# Designing a minibinder for a YpoC-like protein

The target is a YpoC-like domain-containing protein from Planococcaceae.

Target sequence: MKTLQRSIEKERISPFFEAWAKLDEDIRVLHVNKNSSPAALMNEGIIVYKSLLEQCSSDEEKIEPLNNNERLVFVESNCSTFAAYRQLQELFNEMYKKVASKRAILNRLK

Starting binder: SNLPAKEQLEAFDATILWQMSMIELAGTDKKALGEILDLVIEAQRKYQEAVANFSDAEKEKYAQEIEEVKMLLADVFAYLERQQ

Modelled complex:
């Protein structure tokens, strides 16, 4: 049985944040240069984000940003906009902080 | 404001992201969205005043950050307008 503590180990989480970091840069460039719509890359980022949420959940508890469902609906419904990109970026940043905090707490309880 | 231009831009970015959280919580509640619209209008007014007081050197140095806050405000207004 996979525990939350194991599933949020740094090695298990880092690939999601590394994937997002690459998408984040490419999406930013598309917004700055006004070339093509960032929607395809945003959809990839949403998939990475949802996979991160699943990685950070167990039967007993979930790690989620505040108001995750409402914020994610906004991102999905407006995925070509700069506002949706900034919101997805904040969702990843909050997840990073929450996971790091939870990992630290679980390690101290040993 | 006496804050450096960079810190002022960071504060505006944070304010608008907070207002986006309020919009997200309001969902389709048109009264709550209307109240948030008033806050976004005031944030835009304060933002325009702040940028108008930046020196030419500051405007050049922070051109990208200035544009990003402007785009964020524009998208938030467009969303709120669609909800009426």
């Amino acid at each position: 049985m996979k525990t939350l503590q194991r599933s949020i180990e740094k090695e298990r989480i880092s690939p999601f944040f590394e994937a997002w970091a690459k998408l984040d840069e490419d999406i930013r460039v598309l917004h700055v240069n006004k070339n093509s719509s960032p929607a395809a890359l945003m959809n990839e980022g949403i998939i990475v984000y949802k996979s991160l949420l699943e990685q950070c959940s167990s039967d007993e508890e979930k790690i989620e940003p505040l108001n995750n469902n409402e914020r994610l609906v906004f991102v999905e419904s407006n995925c070509s906009t700069f506002a949706a990109y900034r919101q997805l970026q904040e969702l990843f940043n909050e997840m990073y902080k929450k996971v790091a905090s939870k990992r630290a707490i679980l390690n101290r309880l040993k | 404001s006496n804050l450096p231009a960079k810190e002022q831009l960071e504060a505006f970015d944070a304010t608008i992201l907070w207002q986006m959280s309020m919009i997200e919580l309001a969902g389709t509640d048109k009264k709550a969205l209307g109240e948030i619209l008033d806050l976004v209008i005031e944030a835009q007014r304060k933002y325009q005043e702040a940028v108008a007081n930046f020196s030419d050197a500051e405007k050049e140095k922070y051109a990208q950050e200035i544009e990003e806050v402007k785009m964020l405000l524009a998208d938030v207004f467009a969303y709120l307008e669609r909800q009426q």

Every complex described here is a computed model, and every binding outcome is a prediction rather than a measurement.

## Trial 1: D13Y

D13, on the binder's first helix, forms a salt bridge with target R86. What happens when tyrosine takes its place?

Predicted affinity is lower, so the starting design remains the reference, the best design so far. The variant has no reliable placement on the target. Tyrosine is bulky and neutral, and the likely cost is losing the negative charge that paired with the arginine.

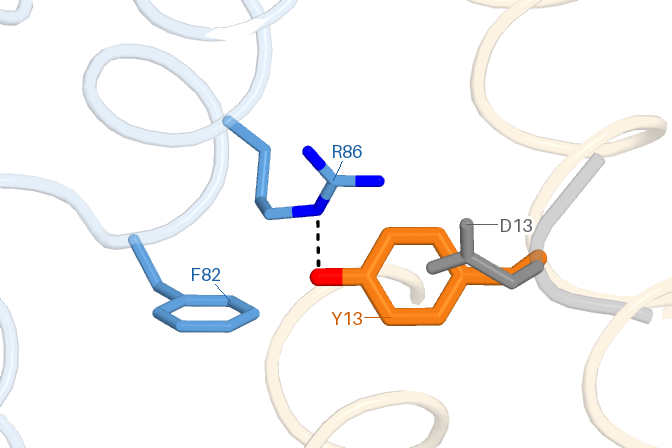
D13Y beside target F82 and R86, with the old side chain in gray, the new one in orange and target residues in blue. Dashes in these pictures mark polar contacts in a single prediction; the text follows the consensus of the predictions, so the two can differ.

## Trial 2: L25M

Further along helix 1, L25 rests against target N67. How does methionine compare?

Predicted affinity is about the same, and the reference keeps leucine. Methionine also lies against N67, so one nonpolar side chain seems to stand in for the other.

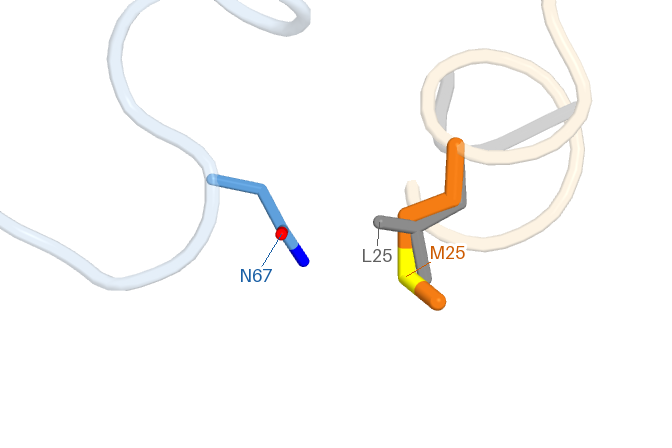
L25M next to target N67.

## Trial 3: D75L

On binder helix 3, D75 touches target T81 and A83 and hydrogen-bonds to the backbone of F82 and A83. What does leucine do here?

The predicted effect is strongly negative, and D75 stays. No convincing complex emerges. Leucine resembles aspartate in shape but cannot accept hydrogen bonds with its side chain, so it probably leaves the target's backbone NH groups without a partner.

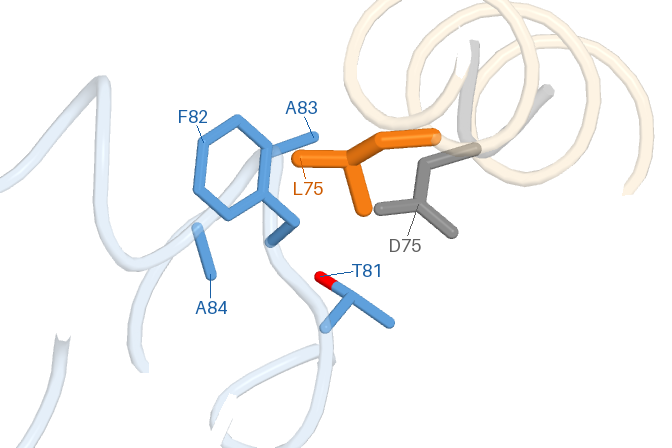
D75L laid onto the reference's pose, with target T81, F82, A83 and A84.

## Trial 4: L17W and M20Q

In helix 1, L17 meets target R86 and E90, while M20 meets target A83 and Q87. What if they become tryptophan and glutamine?

Predicted affinity is far lower, and neither replacement is kept. The binder's position becomes uncertain. Tryptophan may crowd its neighbors, or glutamine may be too polar for its site, but this trial cannot separate the two.

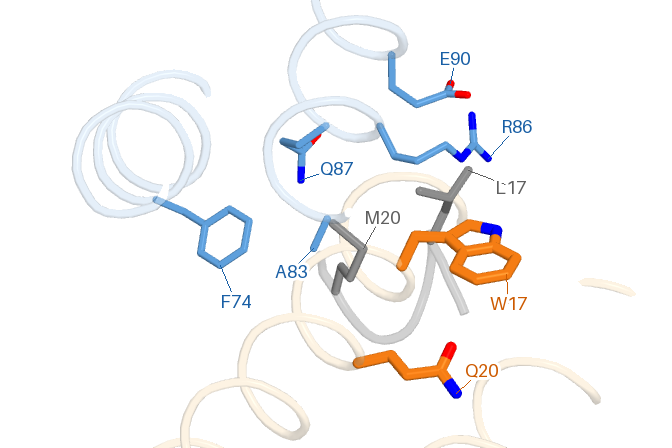
L17W and M20Q among target F74, A83, R86, Q87 and E90.

## Trial 5: L17M

What about changing only L17, beside target R86 and E90, to methionine?

The predicted effect is positive, and L17M enters the reference. M17 lies against R86 and gains no new partner, so the contacts do not explain the improvement. Its flexible, unbranched chain may simply fit more comfortably along the arginine.

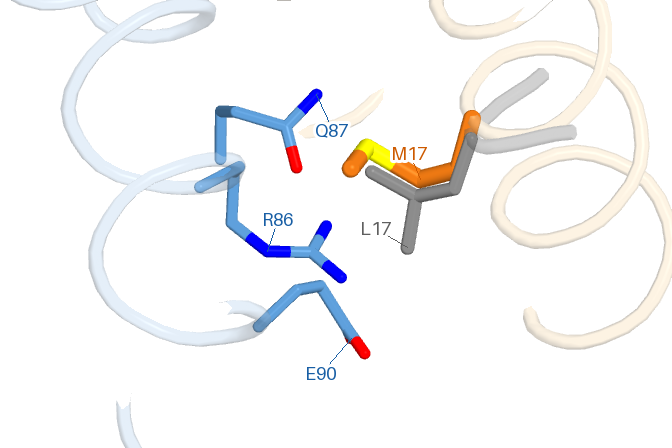
L17M with target R86, Q87 and E90.

## Trial 6: L25N and Q64I

Binder L25 touches target N67, and Q64, on helix 3, touches target V32. How does the design fare with asparagine at 25 and isoleucine at 64?

Predicted affinity is higher, and both replacements carry forward. N25 hydrogen-bonds to N67, I64 sits against V32, and binder M71 picks up a contact with target H31. Pairing amide with amide and hydrocarbon with hydrocarbon makes chemical sense, although neither replacement can take the credit alone.

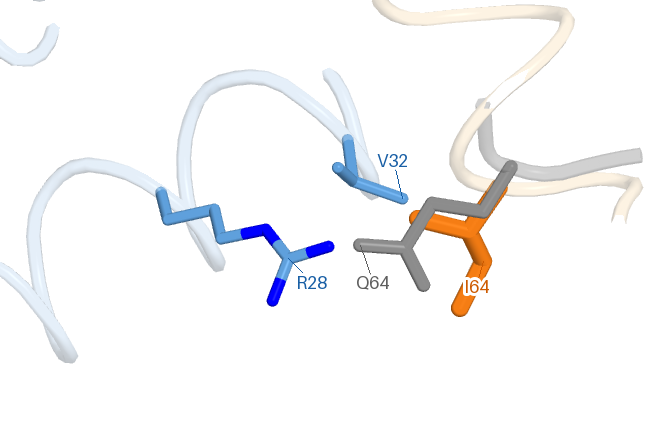
Q64I near target R28 and V32.

## Trial 7: E67Y

In the reference, E67 on helix 3 makes a salt bridge with target K34. What follows from a tyrosine here?

The replacement has a negative predicted effect and is dropped. Y67 leans on K34 and hydrogen-bonds to it, but the charge pairing is gone, and binder L72 loses contact with target R86. A neutral hydrogen bond appears to be an incomplete substitute for the salt bridge.

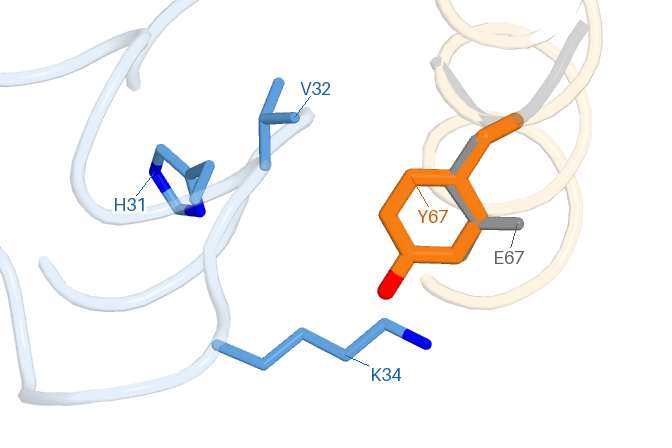
E67Y with target H31, V32 and K34.

## Trial 8: E68N and Y79W

Also on helix 3, E68 forms a salt bridge with target R28 and touches F82, while binder Y79 rests on target F74. How do asparagine at 68 and tryptophan at 79 compare?

Together they give lower predicted affinity, so the reference stands. N68 still touches F82 and W79 still touches F74, but the salt bridge disappears. Elsewhere, binder E24 and M71 lose target F74 and H31 respectively, binder M17 gains target Q87, and binder D13 comes close to the like charge of target E90. The missing bridge is a plausible cause, though the larger ring at 79 could contribute.

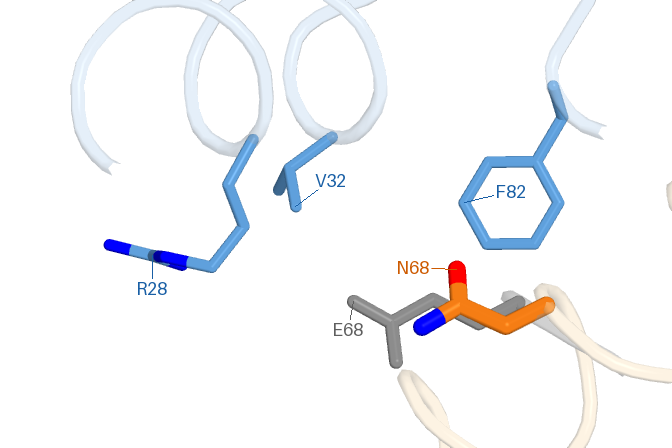
E68N beside target R28, V32 and F82.

## Trial 9: E67L and E68V

Binder E67 and E68 pair with target K34 and R28 respectively. What happens when they become leucine and valine?

The predicted effect is large and negative, and both glutamates stay. The model cannot place this variant with confidence. Nonpolar side chains offer no countercharge to this positive patch, which probably accounts for the drop, though each replacement's share is unknown.

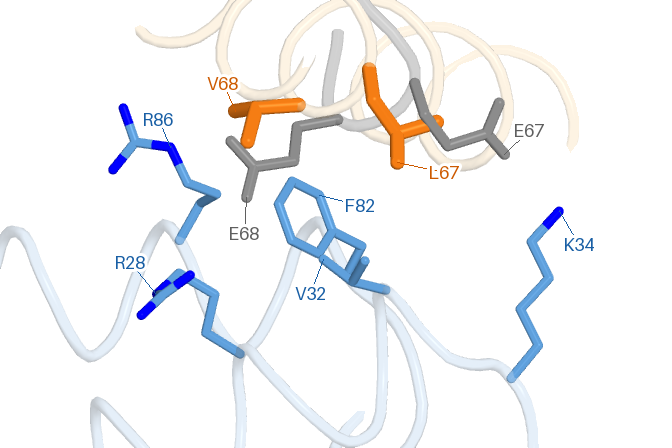
E67L and E68V with target R28, V32, K34, F82 and R86.

## Trial 10: M17R and N25M

Binder M17 lies along target R86, and binder N25 hydrogen-bonds to target N67. What do arginine at 17 and methionine at 25 bring?

Predicted affinity is much lower, and the pair is discarded. There is no dependable pose to inspect. Arginine would put a positive charge next to R86, and methionine would give up the hydrogen bond. Since methionine at 25 was tolerated in trial 2, repulsion is the stronger suspect, but it is not tested alone.

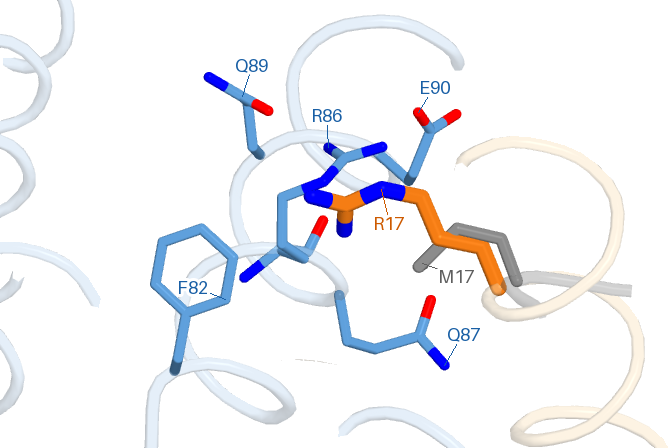
M17R laid onto the reference's pose, with target F82, R86, Q87, Q89 and E90.

## Trial 11: D13Y

Binder D13 still forms its salt bridge with target R86. How does tyrosine fare now that the reference carries M17, N25 and I64?

This time the predicted effect is strongly negative, and D13 is retained. Again the binding arrangement is uncertain. A loss in both backgrounds supports the idea that R86 favors an acidic partner here.

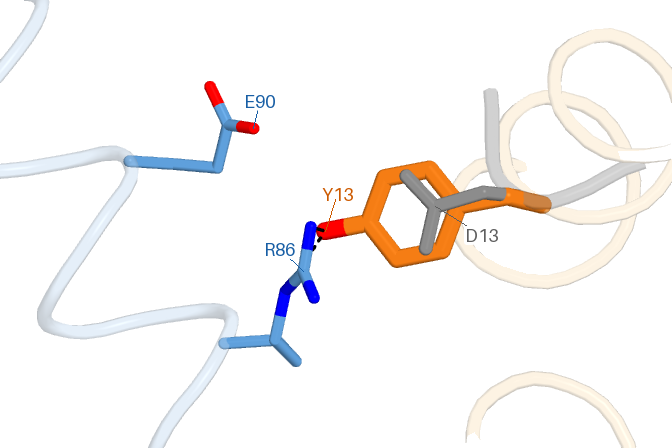
D13Y with target R86 and E90.

## Trial 12: D75L

Binder D75 still hydrogen-bonds to the backbone of target F82 and A83. What does leucine do in the present reference?

Predicted affinity is once more far lower, and aspartate stays. The variant again lacks a trustworthy pose, suggesting that the gains elsewhere cannot make up for those backbone hydrogen bonds.

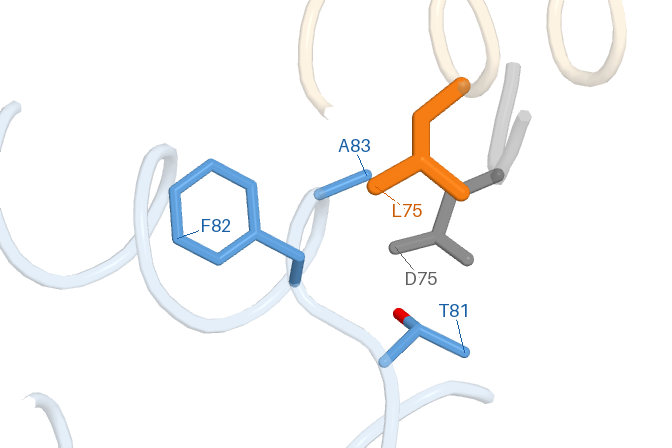
D75L next to target T81, F82 and A83.

## Trial 13: Q19H

Q19, on binder helix 1, has no consistent contact with the target. What if it becomes histidine?

The predicted effect is roughly neutral, and the reference keeps Q19. Histidine finds no regular partner either, so this position probably lies outside the working interface.

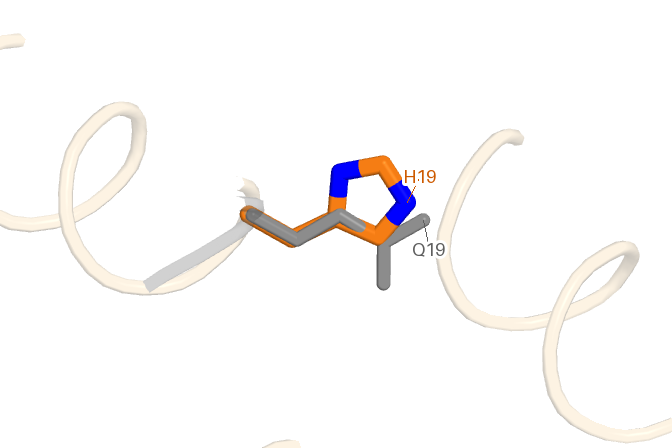
Q19H, with no target residue close enough to be drawn.

## Trial 14: I64D

Binder I64 sits against target V32. How does a short, charged aspartate compare?

Predicted affinity is essentially unchanged, and I64 remains. D64 only grazes target R28 and V32. Meanwhile, binder E67 settles against target K34 and binder E68 against V32, while binder E24 loses target F74. These shifts may offset one another, but a hydrophobic residue at 64 appears dispensable. That hints, without proof, that L25N mattered more in trial 6.

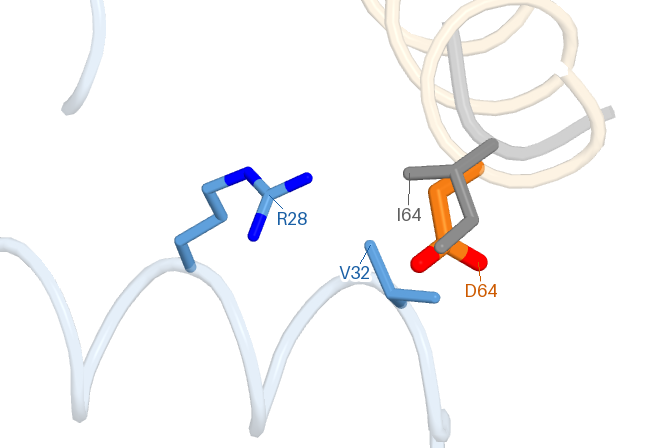
I64D near target R28 and V32.

## Trial 15: E24F

On helix 1, E24 touches target R71 and F74 and hydrogen-bonds to target Q87. What happens with phenylalanine in its place?

Predicted affinity is far higher, and E24F joins the reference. The ring contacts target N67, E70, R71, F74 and Q87, and binder E67 now also rests against target K34. Although the hydrogen bond is gone, a broad aromatic surface probably fills this site better, covering F74 and the carbon-rich stems of the polar side chains. Removing a negative charge near E70 may also help.

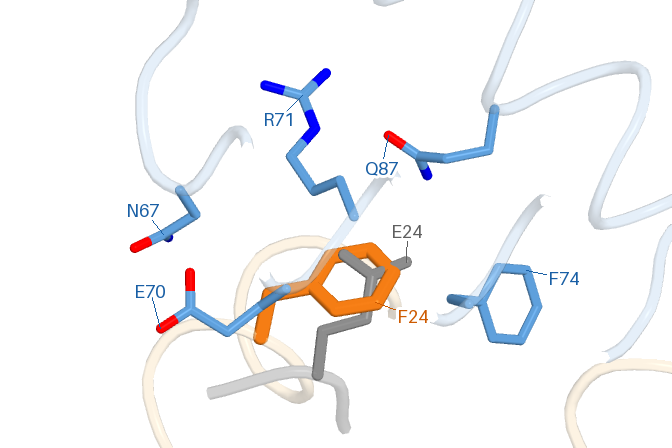
E24F among target N67, E70, R71, F74 and Q87.

## Trial 16: F24S

Binder F24 now reaches target N67, E70, R71, F74 and Q87. What does a small, polar serine do there?

The predicted effect is negative, so F24 stays. Of those partners, serine keeps only R71, although binder M20 gains a contact with target Q87. Serine is also uncharged, which suggests that phenylalanine's advantage comes at least partly from filling space.

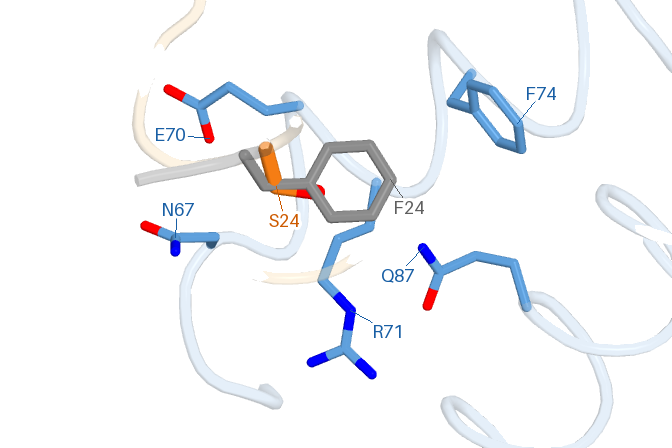
F24S with target N67, E70, R71, F74 and Q87.

## Trial 17: A74G

Binder A74, on helix 3, makes no lasting contact with the target. Does glycine change anything?

Predicted affinity holds about level, and alanine is kept. G74 likewise has no steady partner. Glycine generally makes helices less stable, but no such cost is evident in this prediction.

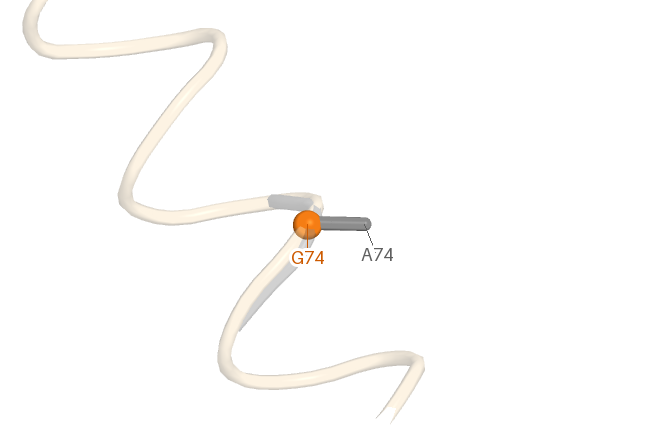
A74G, with no target residue near enough to be drawn.

## Trial 18: F24Y

Tyrosine adds a hydroxyl to the ring of binder F24, which sits among target N67, E70, R71, F74 and Q87. What is the result?

The predicted effect is about neutral, and the reference retains F24. Y24 keeps the same neighbors and adds a hydrogen bond to Q87, which binder M17 now touches too. The ring seems to be what matters, and the new bond may only repay the cost of taking the hydroxyl out of water.

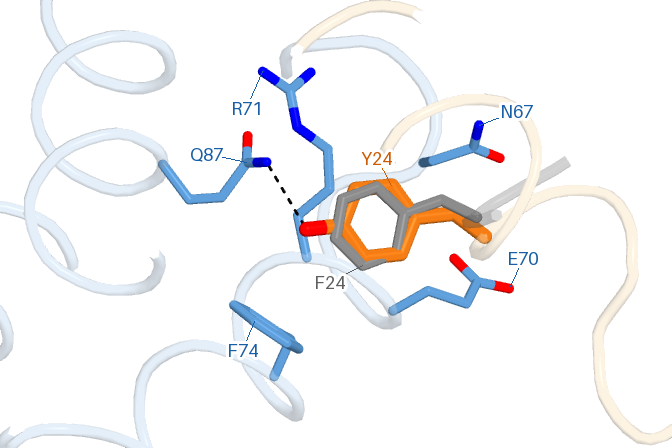
F24Y among target N67, E70, R71, F74 and Q87.

## The design with L17M, E24F, L25N and Q64I

The best design overall is the one from trial 15. Its predicted affinity is far higher than that of the starting binder, and its interface is modeled with confidence.

Final binder: SNLPAKEQLEAFDATIMWQMSMIFNAGTDKKALGEILDLVIEAQRKYQEAVANFSDAEKEKYAIEIEEVKMLLADVFAYLERQQ

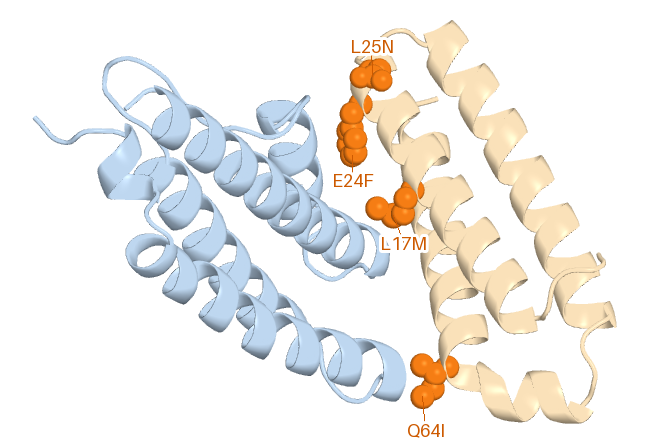
The whole final complex, with the target in pale blue, the binder in pale orange and the side chains that differ from the start as orange spheres.

## What this target wants from a binder

The predictions favor acidic side chains at several binder positions: D13 for target R86, E67 for target K34, E68 for target R28, and D75 for the backbone of target F82 and A83. Every variant that removes one has lower predicted affinity, although E68 is only ever changed alongside another residue.

They also favor an aromatic ring at binder position 24, where phenylalanine and tyrosine do about equally well against the target patch around R71 and F74. Methionine is preferred to leucine at 17, and asparagine at 25 offers target N67 a hydrogen bond that may help. Binder M20, M71, L72 and Y79 together cover target F74, F82 and A83, and binder R82 hydrogen-bonds to target N78, but none of these is tested individually. Positions 19, 64 and 74 of the binder tolerate the replacements tried.

The predictions argue against trading the acidic residues for nonpolar or aromatic ones, and against a small or acidic side chain at 24. Tryptophan and arginine at 17 also deserve caution, with the caveat that each appears only in a paired replacement.